# Mutating a nanobody against a Treponema DUF2442 protein

The target is a DUF2442 domain-containing protein from Treponema, possibly just one domain of it.

Target sequence: MIYPTEVQYLHDYELLITFSNGEKRVYDGQDDITQGIFTQLKNKAFFARARIERGTVVWNDELDIAPEALYAESVLCTE

Starting nanobody: QVKLEESGGGLVQAGGSLRLSCAASERIDNVKSMAWFRQAPGAEREFVAVIKWKRDITYYADSVKGRFTISRDNAKVTVYLQMNNLKREDTAVYFCAVMVLRESGGSLRLRAYWGQGTQVTVSS

Structure prediction before any mutation:
């Protein structure tokens, strides 16, 4: 089962995520910030507060990403 | 429940081409992206390509860049993978995925749905 173990804010709306299989991937949240309650993430200081909670990336009780979706959406880091 | 159907797999000679298709069984709102992954025997599933739905941006694994092209049908939830200049190391089961922003109980969450896969075998 692949799940995130670390998350680091990079810049803009990008997160560097380390997964349980050792891969590092970049999640791009640019398109999310126009959708419903995700519009809160337009604030980069809030976006940067992403953390690992309950086995996935979470911003608060209402804003999170399912682990399998996070892995599928993220792109392998080339550097 | 979202259902994806892959097609277009098969046996092809090295240097040949195949085109995979993946279609959702029904219209899906709030698609964020669709992607192709593959899994060779004894290996972990690996990323092949993704297309971001709103901005139509594509990303490819280094091993397929220049040979594979991901594209989509503008009118429906359907993604394609054009595979050219196929090599033996491309042999795998190819899986389609759709990433969807789902609203439930006042929450909005990103979910992934996977197809059952289609076999691609490249012979020498």
């Amino acid at each position: 089962m692949i799940y995130p173990t670390e998350v680091q804010y990079l810049h803009d709306y990008e997160l560097l995520i380390t997964f349980s299989n050792g891969e590092k991937r970049v999640y791009d949240g640019q398109d999310d910030i126009t959708q419903g309650i995700f519009t809160q993430l337009k604030n980069k200081a809030f976006f940067a507060r992403a953390r690992i909670e309950r086995g996935t990336v979470v911003w608060n009780d209402e804003l999170d990403i399912a682990p399998e979706a996070l892995y599928a959406e993220s792109v392998l880091c080339t550097e | 429940q979202v259902k994806l159907e892959e097609s277009g797999g098969g046996l092809v000679q090295a240097g040949g081409s195949l085109r995979l298709s993946c279609a959702a069984s029904e219209r899906i709102d709030n698609v964020k992206s669709m992607a192709w992954f593959r899994q060779a025997p004894g290996a972990e599933r690996e990323f092949v390509a993704v297309i971001k739905w709103k901005r139509d941006i594509t990303y490819y694994a280094d091993s397929v860049k220049g040979r594979f092209t991901i594209s989509r049908d503008n009118a429906k939830v359907t993604v394609y993978l054009q595979m050219n200049n196929l090599k033996r190391e491309d042999t795998a089961v190819y899986f389609c995925a759709v990433m969807v922003l789902r609203e439930s109980g006042g929450s909005l969450r990103l979910r992934a749905y996977w197809g059952q896969g289609t076999q691609v075998t490249v012979s020498s």

The site on the target is rich in acidic residues, including D28, D31, D32, E62, D64, E68 and E73. Among them lie the target's aromatic and nonpolar Y27, I37, F38, I65, A69, Y71, A72 and V75.

Every structure and outcome here is a computed estimate, plausible but never measured. Numbering is sequential along each chain, with no antibody scheme. Residues belong to the binder unless marked as the target's, and CDR1, CDR2 and CDR3 are its binding loops. Each round mutates the best design so far and is compared with it.

## Round 1: K to N at position 32, R to Y at position 109

Q: Is it true that these mutations would leave binding unaffected?

A: No, predicted binding drops. In the starting design, K32 in CDR1 forms a salt bridge with target D32, and R109 in CDR3 forms one with target D64. The variant cannot be placed reliably on the target. Removing two positive charges from an acidic site is a plausible cause, and neither mutation is kept.

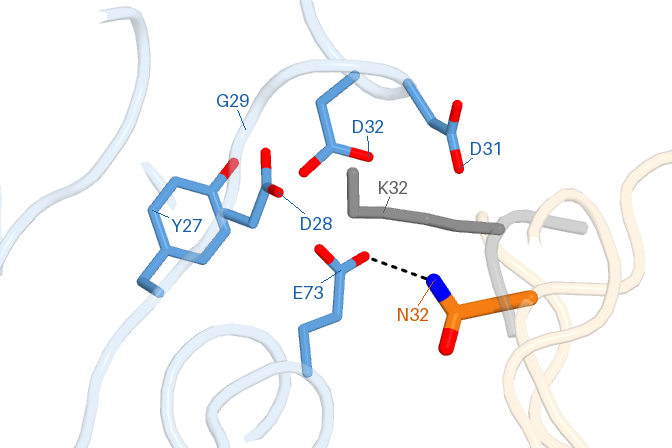
K to N at position 32 near target D28, D32 and E73, with the old side chain gray, the new one orange and target residues blue. In every panel, a dashed line is a polar contact in that particular model; a bond that most other predictions lack is treated as absent in the text.

## Round 2: L to W at position 108, A to V at position 112

Q: Does enlarging these two CDR3 side chains leave binding unchanged?

A: No, modelled binding goes down, so the starting design stays. L108 rests against target I37 and F38, and A112 against target E68 and A69. Either replacement might crowd the interface, but there is no dependable structure of the variant complex to show it.

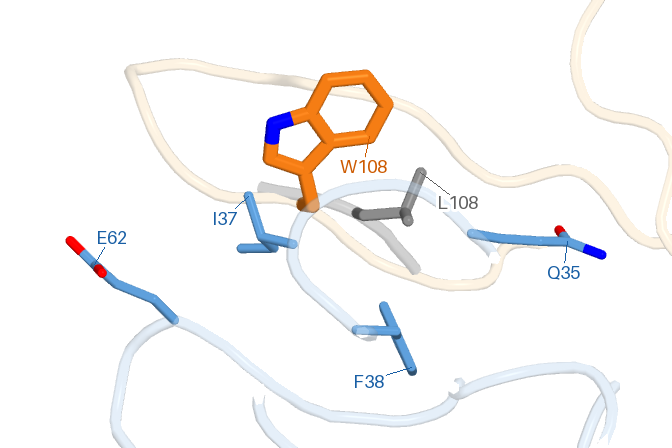
L to W at position 108, with target I37, F38 and E62.

## Round 3: K to R at position 32, R to M at position 55, L to A at position 108

Q: Which tag fits this variant: better, worse or tie?

A: A predicted tie, and it is not adopted. R32 makes salt bridges with target D32 and E73, while M55 in CDR2 loses those that R55 makes with target D28 and D31. A108 still touches target I37 and F38 and adds a backbone hydrogen bond with target E62. The gains and losses may cancel.

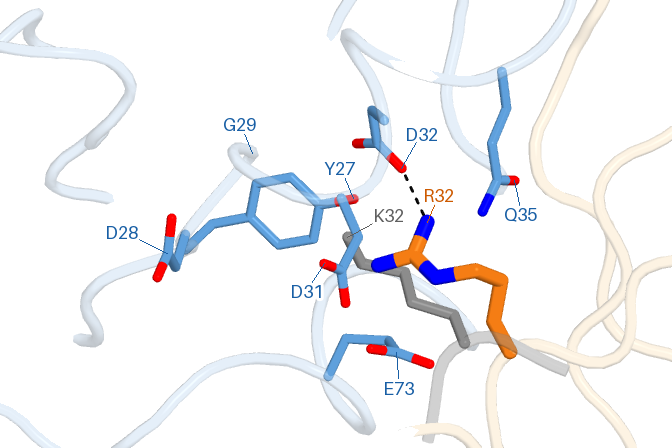
K to R at position 32, with target Y27, D32 and E73.

## Round 4: K to T at position 54, Y to F at position 59

Q: What is the predicted effect of these CDR2 mutations on complex formation?

A: Complex formation is predicted to be disfavoured, and both are dropped. K54 lies against target D31, and Y59 against target V75. The variant finds no convincing position. Since phenylalanine preserves the ring, losing lysine beside an acid is the likelier cause, though neither mutation is tested alone.

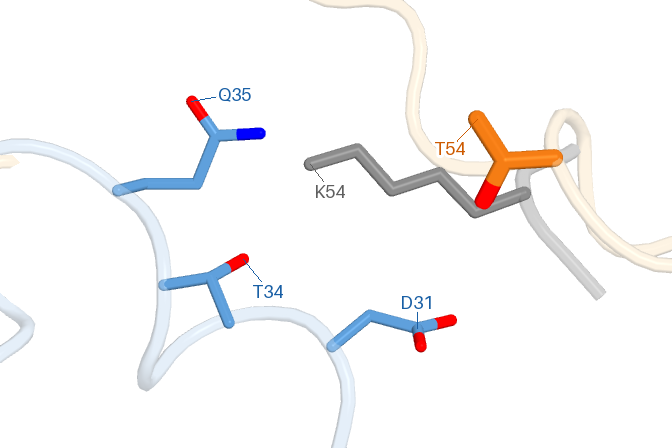
K to T at position 54, laid onto the earlier design's pose, with target D31, T34 and Q35.

## Round 5: R to L at position 55, L to V at position 108, A to R at position 112

Q: Do these mutations cost us anything in binding?

A: Yes, binding is expected to weaken, and the starting design remains. Leucine cannot reproduce R55's salt bridges, valine has less reach toward target I37 and F38, and arginine adds bulk where A112 meets a target helix. With the variant's placement uncertain, any of these could contribute.

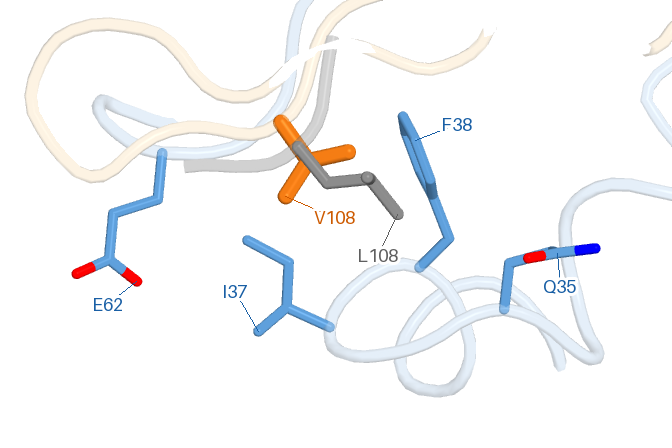
L to V at position 108, laid onto the earlier design's pose, with target I37 and F38.

## Round 6: R to P at position 55, Y to F at position 59, L to Y at position 101

Q: Is it true that this trio would leave binding unaffected?

A: No, predicted binding rises, and all three carry forward. Y101 in CDR3 keeps leucine's contacts with target Q35 and F38 and adds packing and a hydrogen bond to target D32. F59 still meets target V75, while P55 gives up two salt bridges. The tyrosine contacts, along with a new salt bridge from K32 to target E73, may outweigh that loss.

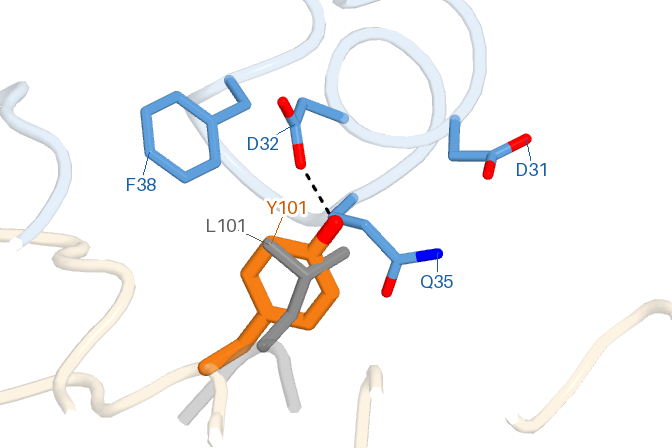
L to Y at position 101, with target D32, Q35 and F38.

## Round 7: P to R at position 55, L to W at position 108

Q: Does this pair leave binding unchanged?

A: No, computed binding goes up, making this the best design so far. R55 recovers its salt bridges with target D28 and D31. W108 stays against target I37 and F38, and its backbone now bonds to target D64 as well as E62. Tryptophan can therefore fit here, although the restored charge could account for the gain.

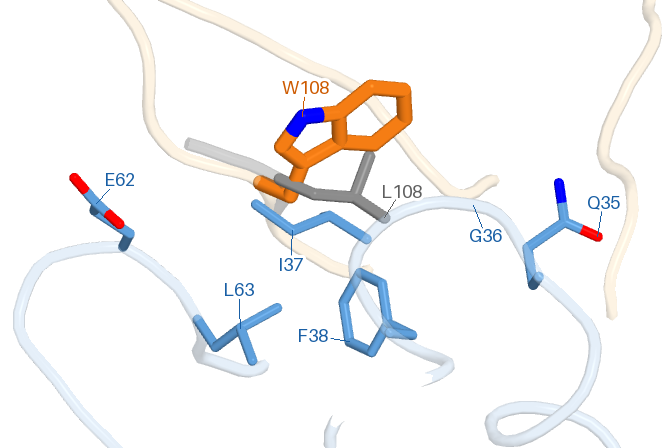
L to W at position 108, with target I37, F38, E62 and L63.

## Round 8: K to G at position 54, Y to S at position 101, A to V at position 112

Q: Is this variant better, worse or a tie?

A: Far worse in the prediction, and it is discarded. No trustworthy bound arrangement emerges. Glycine removes the side chain that reaches target D31 and T34, and serine removes the ring lying across target D32, Q35 and F38. Every enlargement of A112 has now accompanied a loss, which suggests limited room there without proving it.

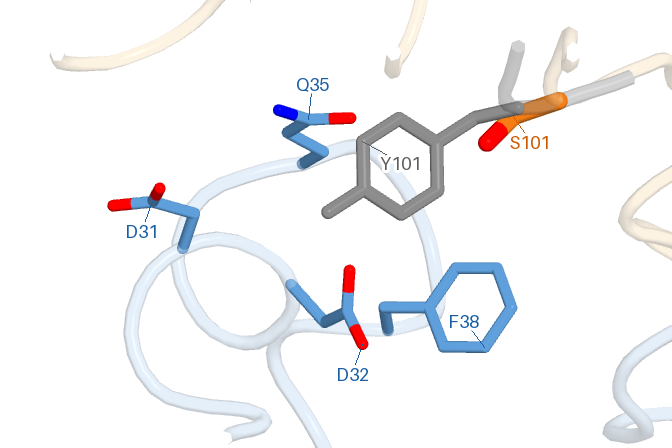
Y to S at position 101, with target D32, Q35 and F38.

## Round 9: Y to L at position 101, W to I at position 108

Q: How should these CDR3 mutations affect complex formation?

A: It is predicted to be disfavoured, so both aromatic residues stay. L101 touches target Q35 and F38 but loses tyrosine's contacts with target D32. I108 retains the packing on target I37 and F38 but loses the backbone bond to target D64. Either loss could matter.

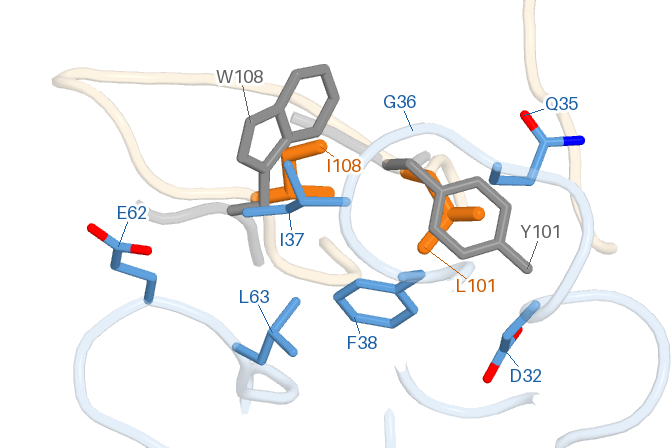
W to I at position 108 and Y to L at position 101, with target D32, I37 and F38.

## Round 10: V to I at position 31, W to G at position 108

Q: Does this pair cost us any binding?

A: No, it brings a large predicted gain, and both mutations are kept. G108 gives up the packing on target I37 and F38 but holds both backbone bonds to target E62 and D64. Position 31 in CDR1 has no consistent target contact before or after. Y101 adds a hydrogen bond to the backbone of target D32, and E103 reaches target G36. Glycine's flexibility may help CDR3 settle against the target, though I31 could contribute indirectly.

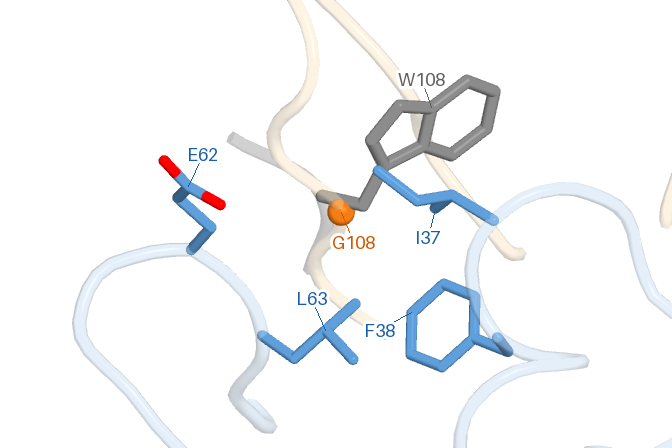
W to G at position 108, with target I37, F38 and E62.

## Round 11: R to F at position 55, Y to F at position 101, G to Y at position 108

Q: Is it true that these aromatic replacements would leave binding unaffected?

A: No, predicted binding falls sharply, and none is kept. F55 lacks the charge that pairs with target D28 and D31, and F101 lacks a hydroxyl to offer target D32. Y108 may restrict the backbone where it pairs with target E62 and D64. These remain inferences, because the variant has no reliable placement.

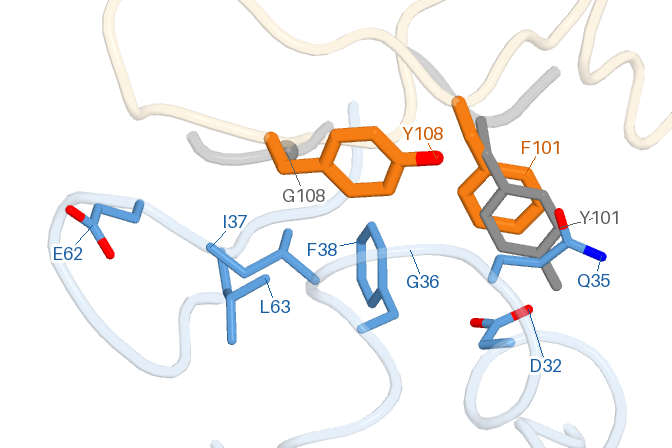
G to Y at position 108 and Y to F at position 101, with target D32, F38 and E62.

## Round 12: I to T at position 28, Y to L at position 101

Q: Do these mutations leave binding unchanged?

A: No, modelled binding goes up, and both carry forward. L101 loses tyrosine's hydrogen bonds but, unlike in round 9, still lies against target D32 as well as Q35 and F38. Position 28 in CDR1 makes no lasting contact either way, yet the backbone of neighbouring D29 now bonds to target Q35. L110 also gains contacts with target Y27 and E73. In this setting, the hydroxyl at position 101 appears dispensable.

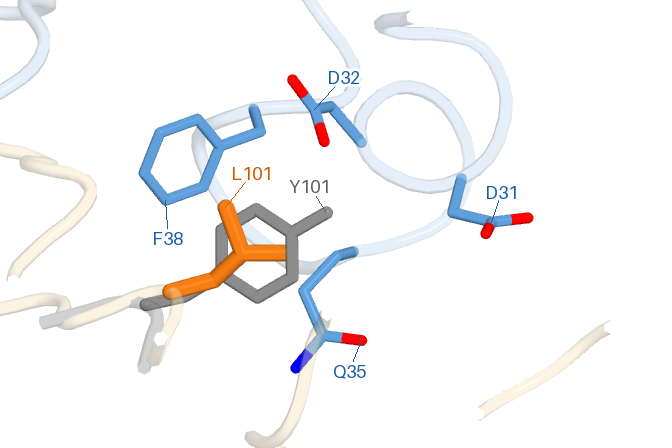
Y to L at position 101, with target D32, Q35 and F38.

## Round 13: F to W at position 59, S to E at position 107

Q: Would you tag this variant better, worse or tie?

A: Worse, by prediction, and it is set aside. W59 still touches target V75, and E107 in CDR3 still touches target E62, so lost contacts do not explain the result. Repulsion between the two glutamates is one possibility.

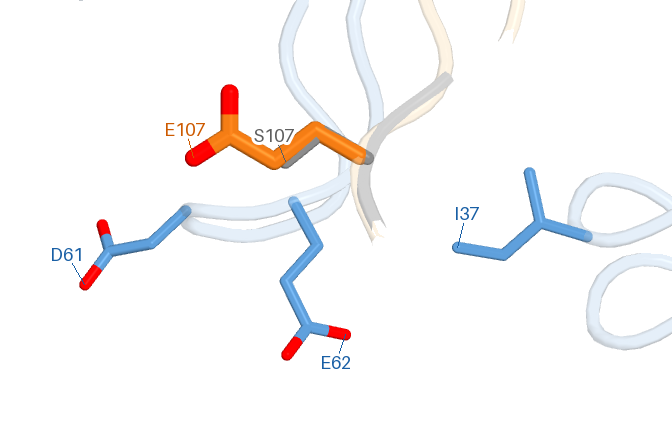
S to E at position 107, with target I37, D61 and E62.

## Round 14: R to Y at position 109, L to F at position 110

Q: What do you predict for complex formation with this pair?

A: It is predicted to be disfavoured, so neither mutation stays. Y109 touches target D64 but cannot form arginine's salt bridge. F110 keeps the backbone bonds to target D64 and A66 and the contact with target I65, but trades target Y27, A69 and E73 for target D32, Q35 and F38. The lost charge, the shifted packing or both may be responsible.

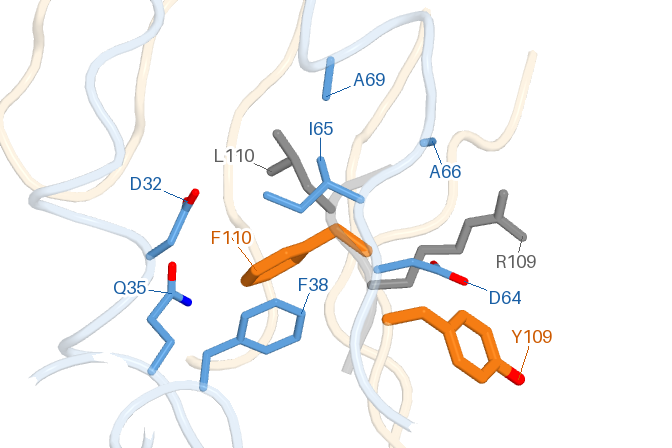
L to F at position 110 and R to Y at position 109, with target F38, D64 and I65.

## Round 15: L to A at position 101, G to L at position 106

Q: Do these CDR3 mutations cost us anything?

A: Yes, a great deal of predicted binding is lost, and both are dropped. A101 reaches only target F38, losing target D32 and Q35, while L110 comes away from target Y27, A69 and E73. Position 106 only grazes the target in either form. Thinner packing is a likely cause, though replacing glycine could also strain the loop.

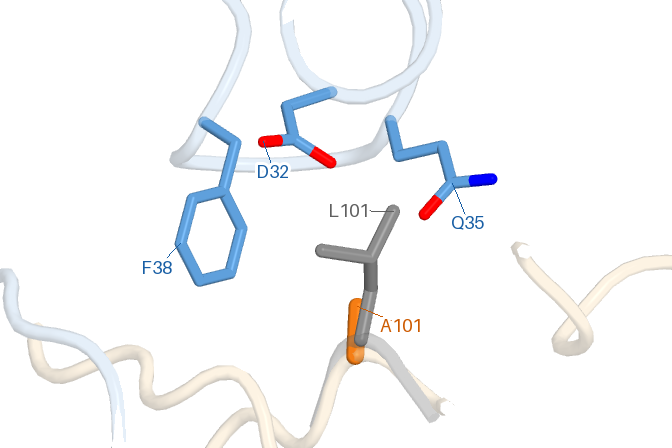
L to A at position 101, with target D32, Q35 and F38.

## Round 16: L to S at position 101, L to F at position 110, R to Q at position 111

Q: Is it true that these CDR3 mutations would leave binding unaffected?

A: No, computed binding drops steeply, and the best design so far stands. S101 retains only target F38. F110 reaches target L41 and W59 but again leaves target Y27, A69 and E73, and K32 loses its bond to the backbone of target D28. Position 111 stays at the margin, though it loses a positive charge. The new contacts apparently do not repay these losses.

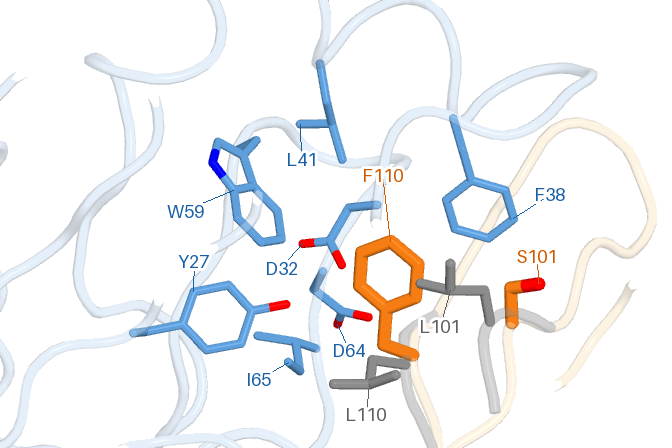
L to F at position 110 and L to S at position 101, with target Y27, F38, L41 and W59.

## Round 17: R to P at position 102, G to E at position 108

Q: Does this CDR3 pair leave binding unchanged?

A: No, predicted binding goes far down, and neither is kept. P102 makes fuller contact with target F38 than arginine does, but E108 loses both backbone bonds to target E62 and D64. L101 also leaves target F38, and E103 leaves target I37. A rigid proline and an acid near other acids could each displace the loop.

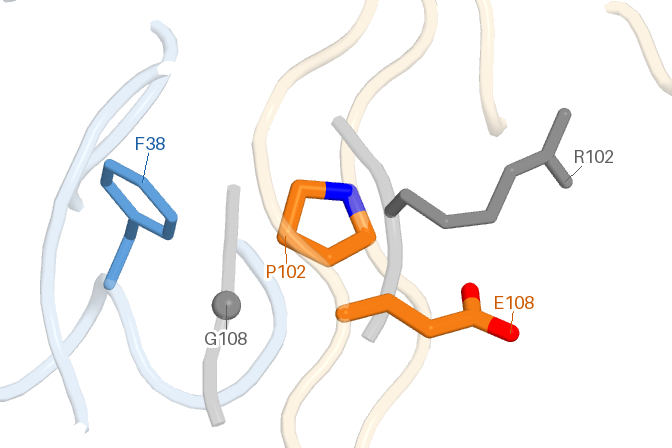
G to E at position 108 and R to P at position 102, with the old binder laid onto the new pose beside target F38.

## The resulting design

The best design overall comes from round 12 and is predicted to bind far better than the start. It carries I to T at position 28, V to I at position 31, Y to F at position 59 and L to G at position 108.

Final sequence: QVKLEESGGGLVQAGGSLRLSCAASERTDNIKSMAWFRQAPGAEREFVAVIKWKRDITFYADSVKGRFTISRDNAKVTVYLQMNNLKREDTAVYFCAVMVLRESGGSGRLRAYWGQGTQVTVSS

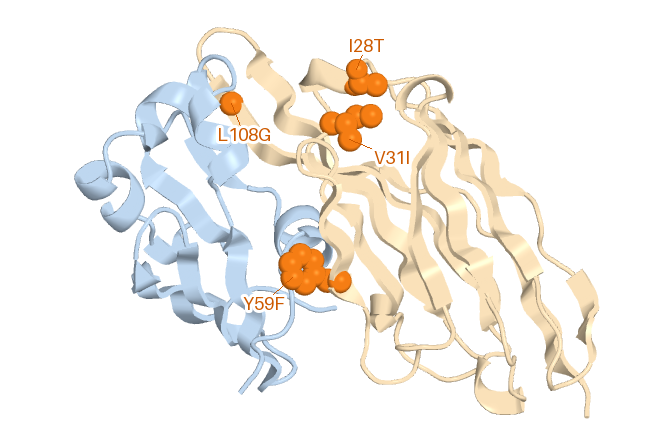
The whole final complex, with the target pale blue, the binder pale orange and side chains that differ from the start as orange spheres.

## What this target wants from a binder

The predictions favour positive side chains facing the target's acids: K32 at target D32 and E73, K52 at target E73, R55 at target D28 and D31, and R109 at target D64.

They also favour a CDR3 backbone that pairs with target E62, D64 and A66 through positions 108 and 110. The best combination has flexible glycine at 108 and leucine at 110, the latter against target Y27, I65 and A69. Position 101 appears to need enough bulk to span target D32, Q35 and F38, which leucine or tyrosine supplies depending on the rest of the design. Aromatic F37 and F59 cover target Y71, A72 and V75.

The predictions argue against small residues at 101, phenylalanine at 110, larger residues at 112 and acids at 107 or 108. Because every round combines mutations, these preferences are inferred from combinations.